# Designing a nanobody against bacterial ribosomal protein bS18

An arginine on one of the target's helices is the landmark of this site, and side chains from all three binding loops of the starting nanobody gather around it. The target is bS18, a protein of the bacterial small ribosomal subunit, and the binder is a nanobody of 119 residues.

Target sequence: MAFRNSRNQGKKKRGTKRIRRRKLCPFTSDPQLAEALNYKNPKLLRRFISERGRIIPRRISGVNTSYQRKLSREIKRARVLALVPFTTVKY

Starting nanobody: QVQLVESGGGLVQAGGSLRLSCGASGTDLFLYDIGWYRQASGKQRELVASISFMGRLKYADSVKGRFTISRDNAKNTVYLQMNSLKPEDTAVYYCKATDDSPSGDESYWGQGTQVTVSS

Folding the sequences together gives this model.
Amino acid sequence: MAFRNSRNQGKKKRGTKRIRRRKLCPFTSDPQLAEALNYKNPKLLRRFISERGRIIPRRISGVNTSYQRKLSREIKRARVLALVPFTTVKY
Amino acid sequence: QVQLVESGGGLVQAGGSLRLSCGASGTDLFLYDIGWYRQASGKQRELVASISFMGRLKYADSVKGRFTISRDNAKNTVYLQMNSLKPEDTAVYYCKATDDSPSGDESYWGQGTQVTVSS
């Protein structure tokens, strides 16, 4: 099972205690991704919805609190507008 | 129509470097997990490096420290910088764009670019 822990190779320095690197928020790390975070981009929103139809938790995605609130709001808007389903059918 | 086009392959001497590019049309690559795969003659296609849509990186053990995957969203292009090339890196290199979300379930392959490393 592949775990999606991001690490920058070769960035660690000697003399620094090993710090467990938290997943960086993809929206603060990528302005183009953050700009696309709205109900009009259902393909992006779907990447954050699990196979059971729930929004992927912050522990898995690394999304910060403010962007998680925006993500949830935009997904709810997209569902109301029938751009994203309320549940995802497996297959 | 989503199309992926690899470029940058060629013949290079051992110890040399190449930079592969995977450009996309018909979609935005930041929506996908992007992987570089390679297939040597008579062998199975294997993952070399990947970058997830969230920016998470993964490398095969055989290329760690020598290869670097990166993404330039403004150019809609993913790169594979290959340094310290060895003859065993000789293969056709393919880029693959994947959306394995339950409602998306898409994947696309490029046509491949040949990399040949002579000793």

Numbering runs sequentially along each chain and follows no antibody scheme. Every structure and outcome here is computed, with no binding measurements behind it. In each round a script alters the parent sequence, meaning the best design up to that point, and the variant is compared with it.

The arginine is target Arg47. At the start it forms salt bridges with the binder's Asp33, Asp99 and Asp100, and a hydrogen bond with the backbone of binder Leu31. All changes below are in the binder.

## CDR3 and CDR1 along the target's helices

Round 1 makes two CDR3 changes, Asp100Val and Ser103Val, and predicted affinity is far lower. In the parent, Asp100 pairs with target Arg47, while Ser103 only grazes target Arg46. The variant cannot be placed on the target with confidence. Losing a negative charge beside these arginines is a plausible cause, but the effects of the two valines cannot be separated.

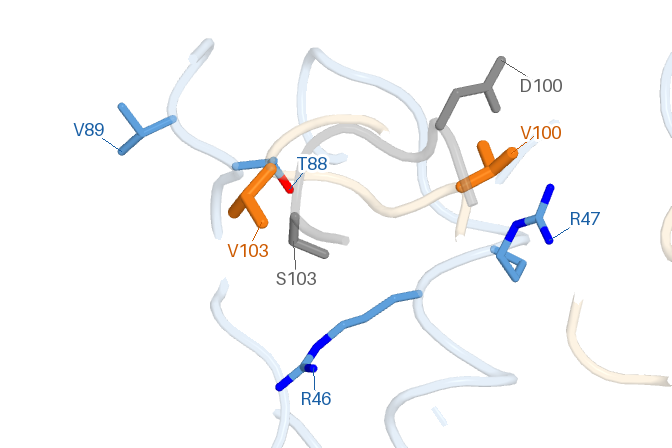
Asp100Val and Ser103Val laid onto the parent's pose near target Arg46 and Arg47, with old side chains gray, new ones orange and target residues blue. Only one of the repeated predictions is pictured each time, with dashes for its possible hydrogen bonds; the discussion ignores those that don't recur across predictions.

Phe30Gly, in CDR1, gives much lower predicted affinity in round 2. The phenylalanine rests against Gln32, Leu33 and Ala36 on a target helix, and with glycine no reliable complex emerges. This single change suggests that the patch needs a side chain to cover it, although glycine may also loosen the loop.

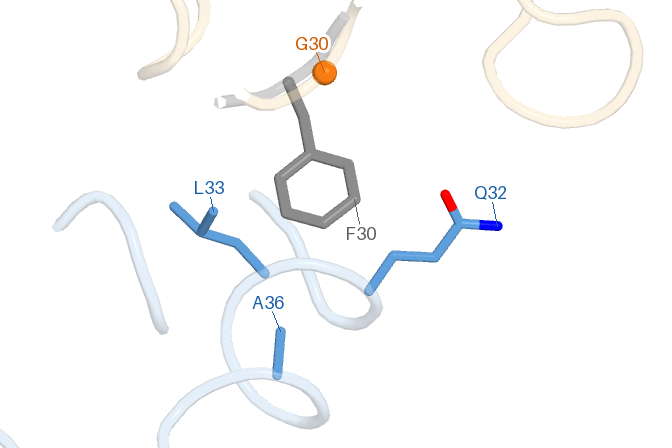
Phe30Gly beside target Gln32, Leu33 and Ala36.

Round 3 combines Phe30Tyr with Ser103Leu, and predicted affinity is higher. Tyr30 keeps target Leu33 and Ala36, gives up Gln32, reaches Leu44 and hydrogen-bonds to Asn41. Leu103 lies against target Arg46 and Pro85, where serine made only a glancing contact; the proline ring and the arginine's carbon chain are reasonable partners for leucine. Binder Tyr32 and Asp99 both lose their contacts with target Lys43. Either change could account for the gain, and both enter the parent sequence.

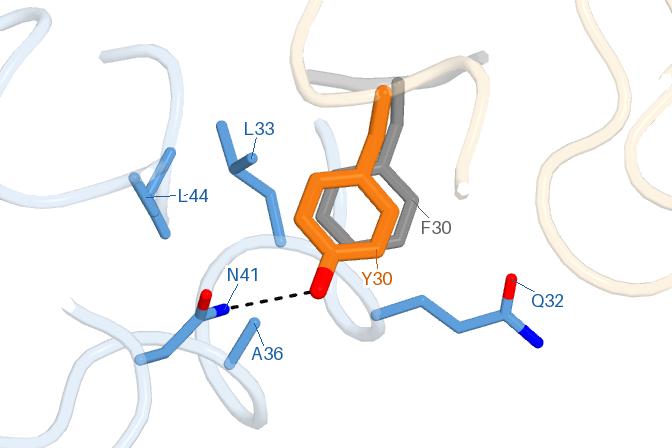
Phe30Tyr among target Gln32, Leu33, Ala36, Asn41 and Leu44.

In round 4, Leu31Tyr in CDR1 and Asp99Ala in CDR3 leave predicted affinity far lower. Tyr31 retains leucine's contacts with target Lys43 and Leu44 and its backbone bond to Arg47, and adds a hydrogen bond to Asn41. Elsewhere, binder Tyr32 bonds to target Lys43 and binder Met54 meets target Phe48. Ala99 still touches target Arg47 but cannot form the salt bridge. With contacts otherwise added, the missing charge is the likelier cause, though it is not tested alone.

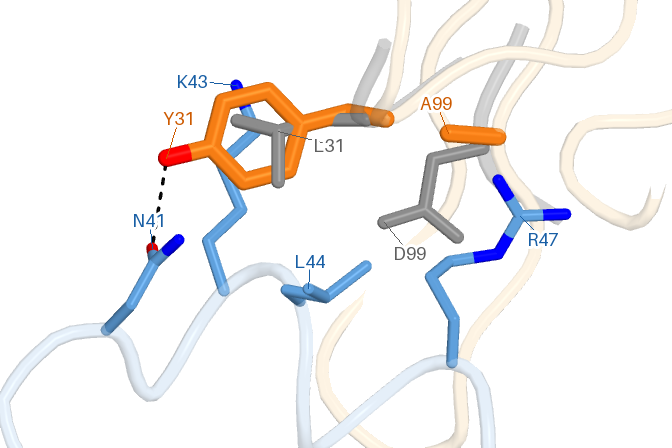
Leu31Tyr and Asp99Ala with target Asn41, Lys43, Leu44 and Arg47.

Round 5 brings Tyr30Leu, for which predicted affinity is higher. Leucine gives up the tyrosine's hydrogen bond to target Asn41 and its contact with Leu44, and settles on Gln32, Leu33 and Ala36. Binder Met54 also picks up target Phe48. A compact hydrophobic side chain seems to fit this helix face well enough to outweigh the lost bond. Leu30 is carried forward.

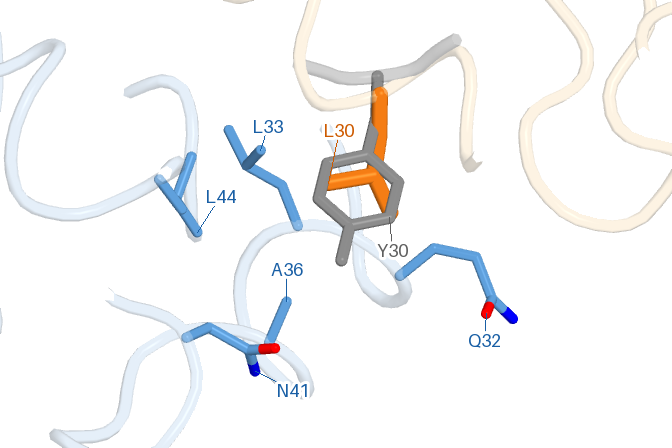
Tyr30Leu with target Gln32, Leu33, Ala36, Asn41 and Leu44.

## The loops around target Arg47

Phe53Ile in CDR2 joins Asp99Leu in round 6, and predicted affinity is much lower. The parent's Phe53 sits against target Leu44, Arg47 and Phe48, where a flat ring can meet both hydrophobic groups and the arginine. Asp99 supplies a salt bridge to that same arginine. The variant removes ring and charge together and has no dependable binding pose, so either loss may be responsible.

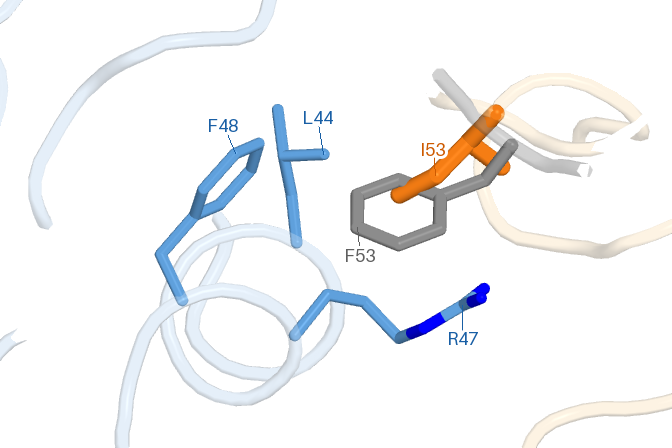
Phe53Ile beside target Leu44, Arg47 and Phe48.

Round 7 places two glutamines in CDR3, Ser101Gln and Leu103Gln, with far lower predicted affinity. Ser101 lies against target Arg47, whereas Gln101 contacts Arg46 and hydrogen-bonds to the backbone of Lys43. Leu103 covers target Arg46, Pro85 and Thr88, whereas Gln103 merely brushes Arg46. Binder Asp99 also loses its packing against target Arg47. The new hydrogen bond apparently cannot make up for the packing lost across the loop.

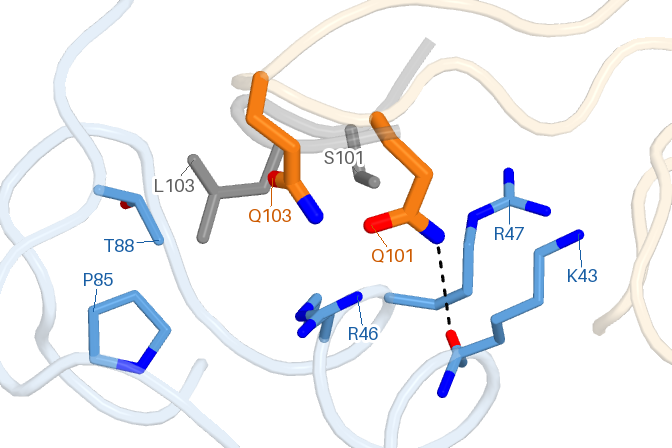
Ser101Gln and Leu103Gln with target Lys43, Arg46, Arg47, Pro85 and Thr88.

Predicted affinity is lower in round 8, which pairs Tyr32Phe in CDR1 with Pro102Ile in CDR3. In this parent Tyr32 hydrogen-bonds to target Lys43; phenylalanine lacks the hydroxyl and makes only faint contact with Arg47. Ile102 keeps the proline's contact with target Glu51 but loses Thr88, and it may leave the loop less rigid. Each change gives something up, and their shares of the decline are unknown.

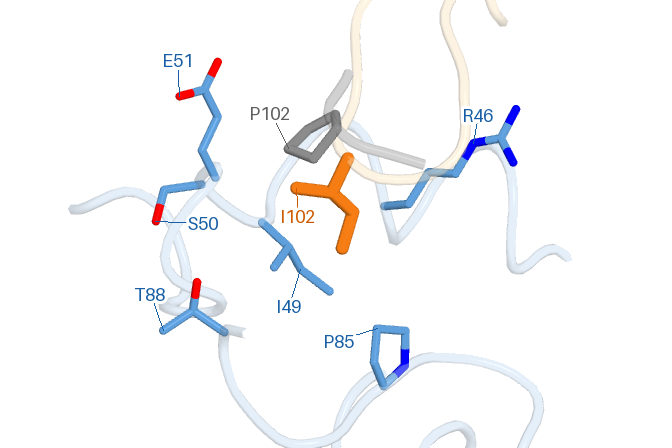
Pro102Ile with nearby target residues including Ser50, Glu51, Pro85 and Thr88.

Round 9 tests Ser101Asp alone, and predicted affinity is far lower. The serine's contact with target Arg47 gives way to a complex too uncertain to interpret. An acid might seem a natural partner for arginine, and the contacts do not explain the result. One possibility is that a third consecutive aspartate, after binder Asp99 and Asp100, crowds like charges together or distorts the loop.

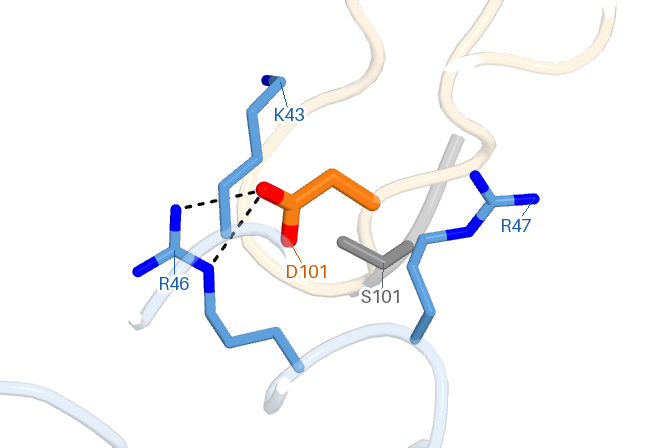
Ser101Asp near target Lys43, Arg46 and Arg47.

## The CDR1 and CDR2 side of the interface

Round 10 couples Leu30Phe with Arg56Leu in CDR2, and predicted affinity falls far below the parent's. Phe30 touches target Leu33 and Ala36 but misses Gln32. Arg56, despite lying against the like-charged target Lys23, hydrogen-bonds to the backbone of target Leu24 and Ser61. Leucine cannot make those bonds and finds no lasting contact, and binder Phe53 also loses target Leu44. Since the starting design accommodates Phe30, suspicion falls more on the loss of Arg56, without proof.

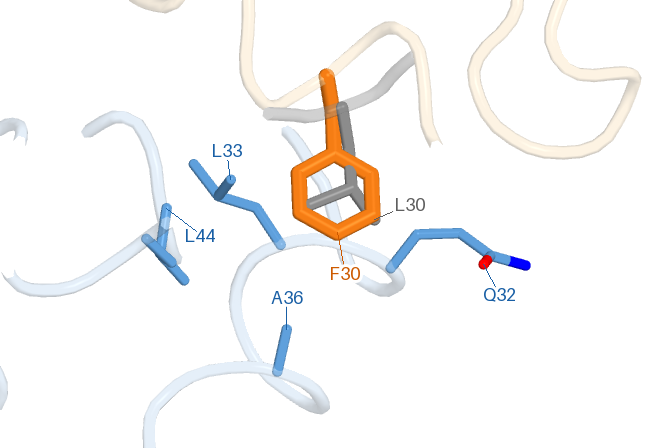
Leu30Phe with target Gln32, Leu33, Ala36 and Leu44.

With Leu31Tyr and Ser101Asp in round 11, predicted affinity is again much lower. The parent holds Leu31 against target Lys43 and Leu44, and Ser101 against Arg47, but the variant's placement is unreliable. Ser101Asp has this effect by itself, so the round says little about Tyr31 except that it does not compensate.

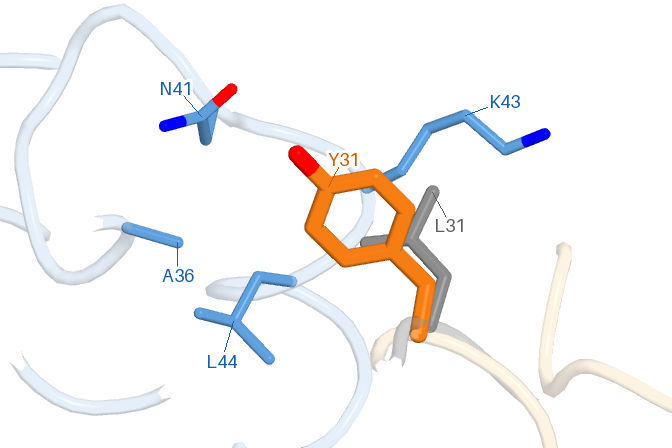
Leu31Tyr laid onto the parent's pose near target Ala36, Asn41, Lys43 and Leu44.

Round 12 introduces Leu31Asp and Asp100Lys, and predicted affinity is far lower. The first puts a charge where leucine covers target Leu44 and Lys43. The second replaces a salt-bridge partner of target Arg47 with a positive side chain. Both are chemically plausible penalties, but with no trustworthy pose for the variant, neither can be singled out.

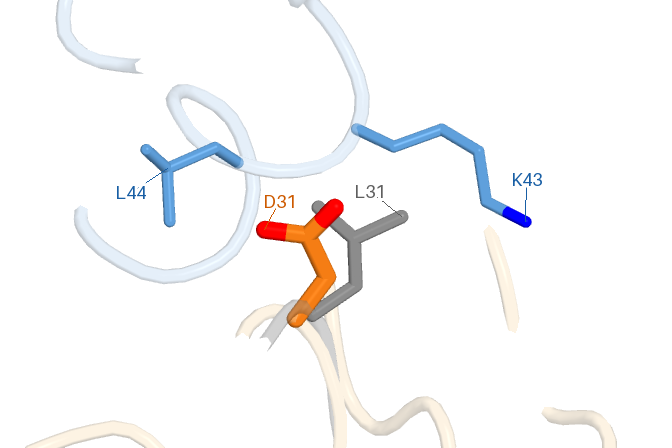
Leu31Asp laid onto the parent's pose beside target Lys43 and Leu44.

Tyr32His and Arg56Gly make up round 13, where predicted affinity is much lower. Histidine is shorter than tyrosine and may not reach target Lys43 to replace its hydrogen bond. Glycine removes the side chain that bonds to the backbone of target Leu24 and Ser61. The modelling yields no convincing complex, which is consistent with a loss of polar anchoring at either position or both.

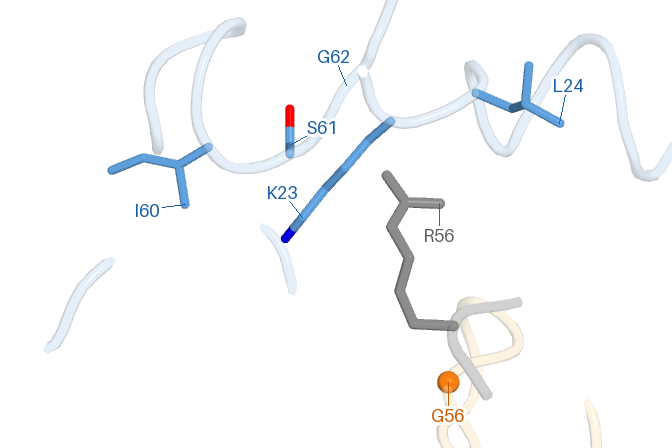
Arg56Gly near target Lys23, Leu24, Ile60, Ser61 and Gly62.

Round 14 takes Phe53His together with Thr98Glu in CDR3, and the result is far lower predicted affinity. Histidine offers a smaller, more polar ring to the surface formed by target Leu44, Arg47 and Phe48. Thr98 is only marginally in contact with target Arg47, and a glutamate there adds charge beside binder Asp99 and Asp100. The variant's pose is uncertain, so both explanations remain inferences.

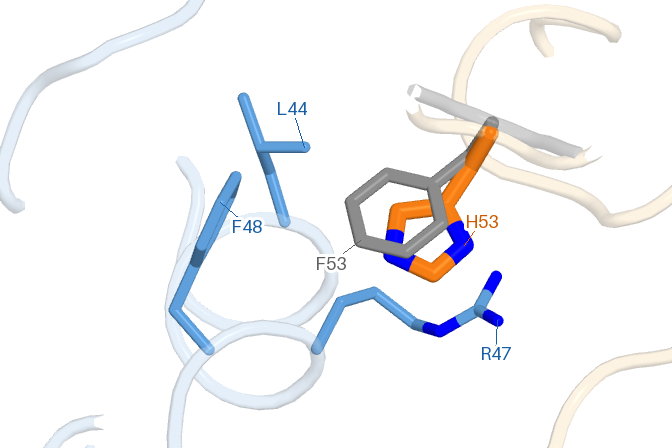
Phe53His laid onto the parent's pose with target Leu44, Arg47 and Phe48.

Round 15 pairs Leu31Tyr with Met54Leu in CDR2, and predicted affinity is higher. Tyr31 preserves the contacts with target Lys43 and Leu44 and the backbone bond to Arg47, while adding packing and a hydrogen bond at Asn41. Leu54 occupies methionine's place against target Pro26, Phe48 and Ser61. Binder Asp99 and Glu106 both gain salt bridges to target Arg46.

Neither change is isolated, and both join the parent sequence. Tyr31 makes the same contacts here as in round 4, which strengthens the case that Asp99Ala causes that earlier drop.

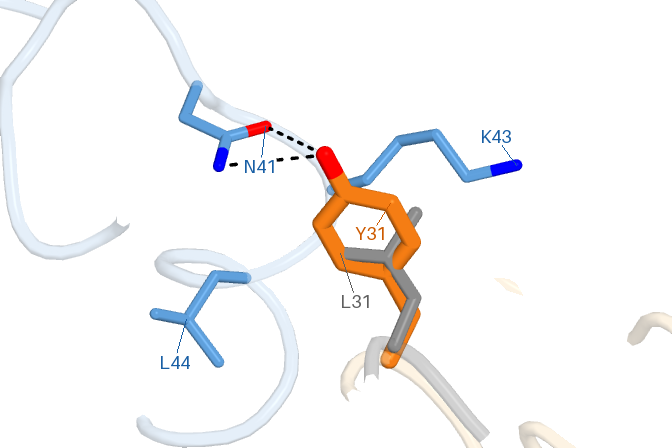
Leu31Tyr with target Asn41, Lys43 and Leu44.

Ile34Met, in CDR1, leaves predicted affinity essentially unchanged in round 16. Neither side chain keeps up any contact with the target, so a swap between similar hydrophobic residues plausibly goes unnoticed at the interface. The parent sequence retains Ile34.

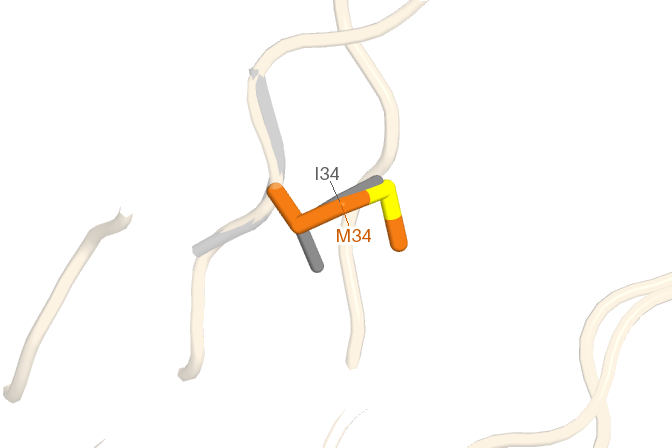
Ile34Met, with no target residue close enough to be drawn.

## The surfaces at target Phe48 and Pro85

In round 17, Phe53Trp and Leu54Trp make predicted affinity far lower. The parent's two residues share target Phe48, with Phe53 also meeting Leu44 and Arg47, and Leu54 meeting Pro26 and Ser61. The variant cannot be docked reliably. Two adjacent tryptophans may be too bulky for this surface, although the round does not show whether one would fit.

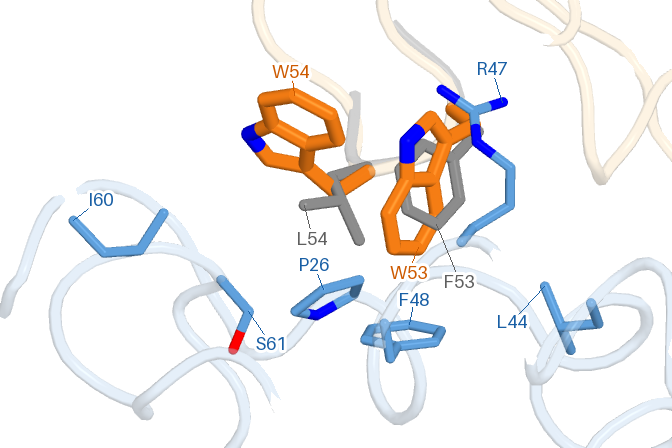
Phe53Trp and Leu54Trp laid onto the parent's pose near target Pro26, Leu44, Arg47, Phe48 and Ser61.

Round 18 combines Ser101Asp with Leu103Gly, and predicted affinity is much lower. Glycine removes the side chain covering target Arg46, Pro85 and Thr88, while aspartate replaces the serine against Arg47. No well-defined complex results. Because Ser101Asp alone is so disruptive on an earlier parent, the cost of the glycine cannot be judged.

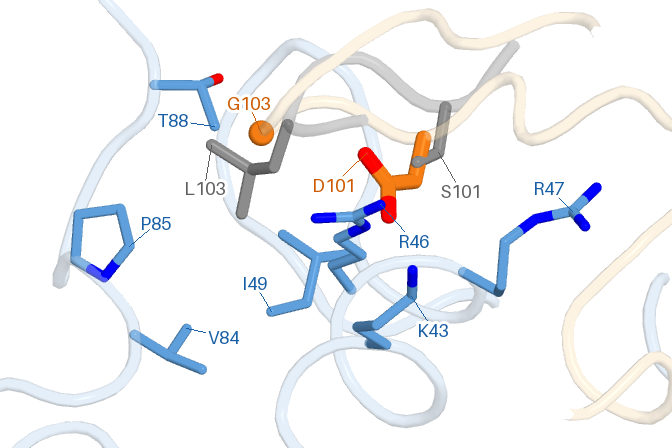
Ser101Asp and Leu103Gly laid onto the parent's pose near target Arg46, Arg47, Pro85 and Thr88.

## The whole interface

The best design is the one from round 15, which differs from the start by Phe30Leu, Leu31Tyr, Met54Leu and Ser103Leu. Its predicted affinity is far higher than the starting nanobody's, and its interface is modelled with confidence.

Final nanobody: QVQLVESGGGLVQAGGSLRLSCGASGTDLLYYDIGWYRQASGKQRELVASISFLGRLKYADSVKGRFTISRDNAKNTVYLQMNSLKPEDTAVYYCKATDDSPLGDESYWGQGTQVTVSS

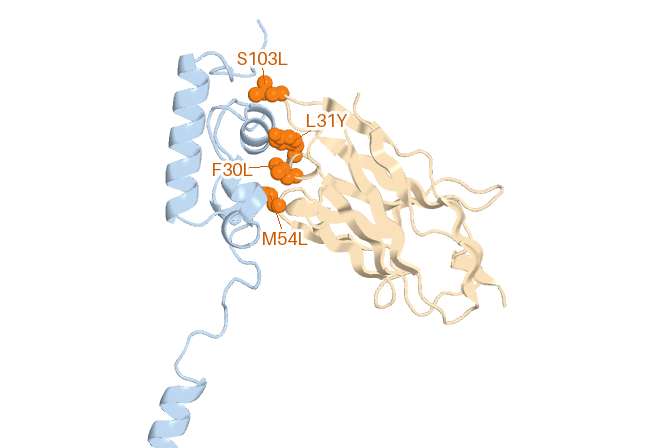
The final complex, with the target pale blue, the binder pale orange and the side chains that differ from the start as orange spheres.

The predictions favor a binder that meets the target's basic helix with well-placed acids. In the final model, binder Asp33 and Asp99 pair with target Arg47, Asp99 and Glu106 with Arg46, and Glu106 with Lys43. Asp100 shows no contact in that model, but both variants replacing it fare poorly, each with a second change.

Around these charges, the predictions favor moderately sized hydrophobic side chains: binder Leu30 on target Gln32, Leu33 and Ala36; Phe53 and Leu54 around target Phe48; and Leu103 on target Arg46, Pro85 and Thr88. Binder Tyr31 and Tyr32 supply hydrogen bonds to target Asn41 and Lys43, and binder Arg56 bonds to the target backbone, at Ile60 in the final model. Ser101 and Pro102 keep CDR3 against target Arg47 and Glu51.

The clearest things to avoid are glycine at binder position 30 and aspartate at 101, each of which sharply lowers predicted affinity on its own. With the caution due to paired changes, the predictions also argue against removing the charge of Asp99, replacing Phe53 or Arg56, and making position 103 polar. They favor keeping the existing salt bridges and improving the fit around them over simply adding negative charge.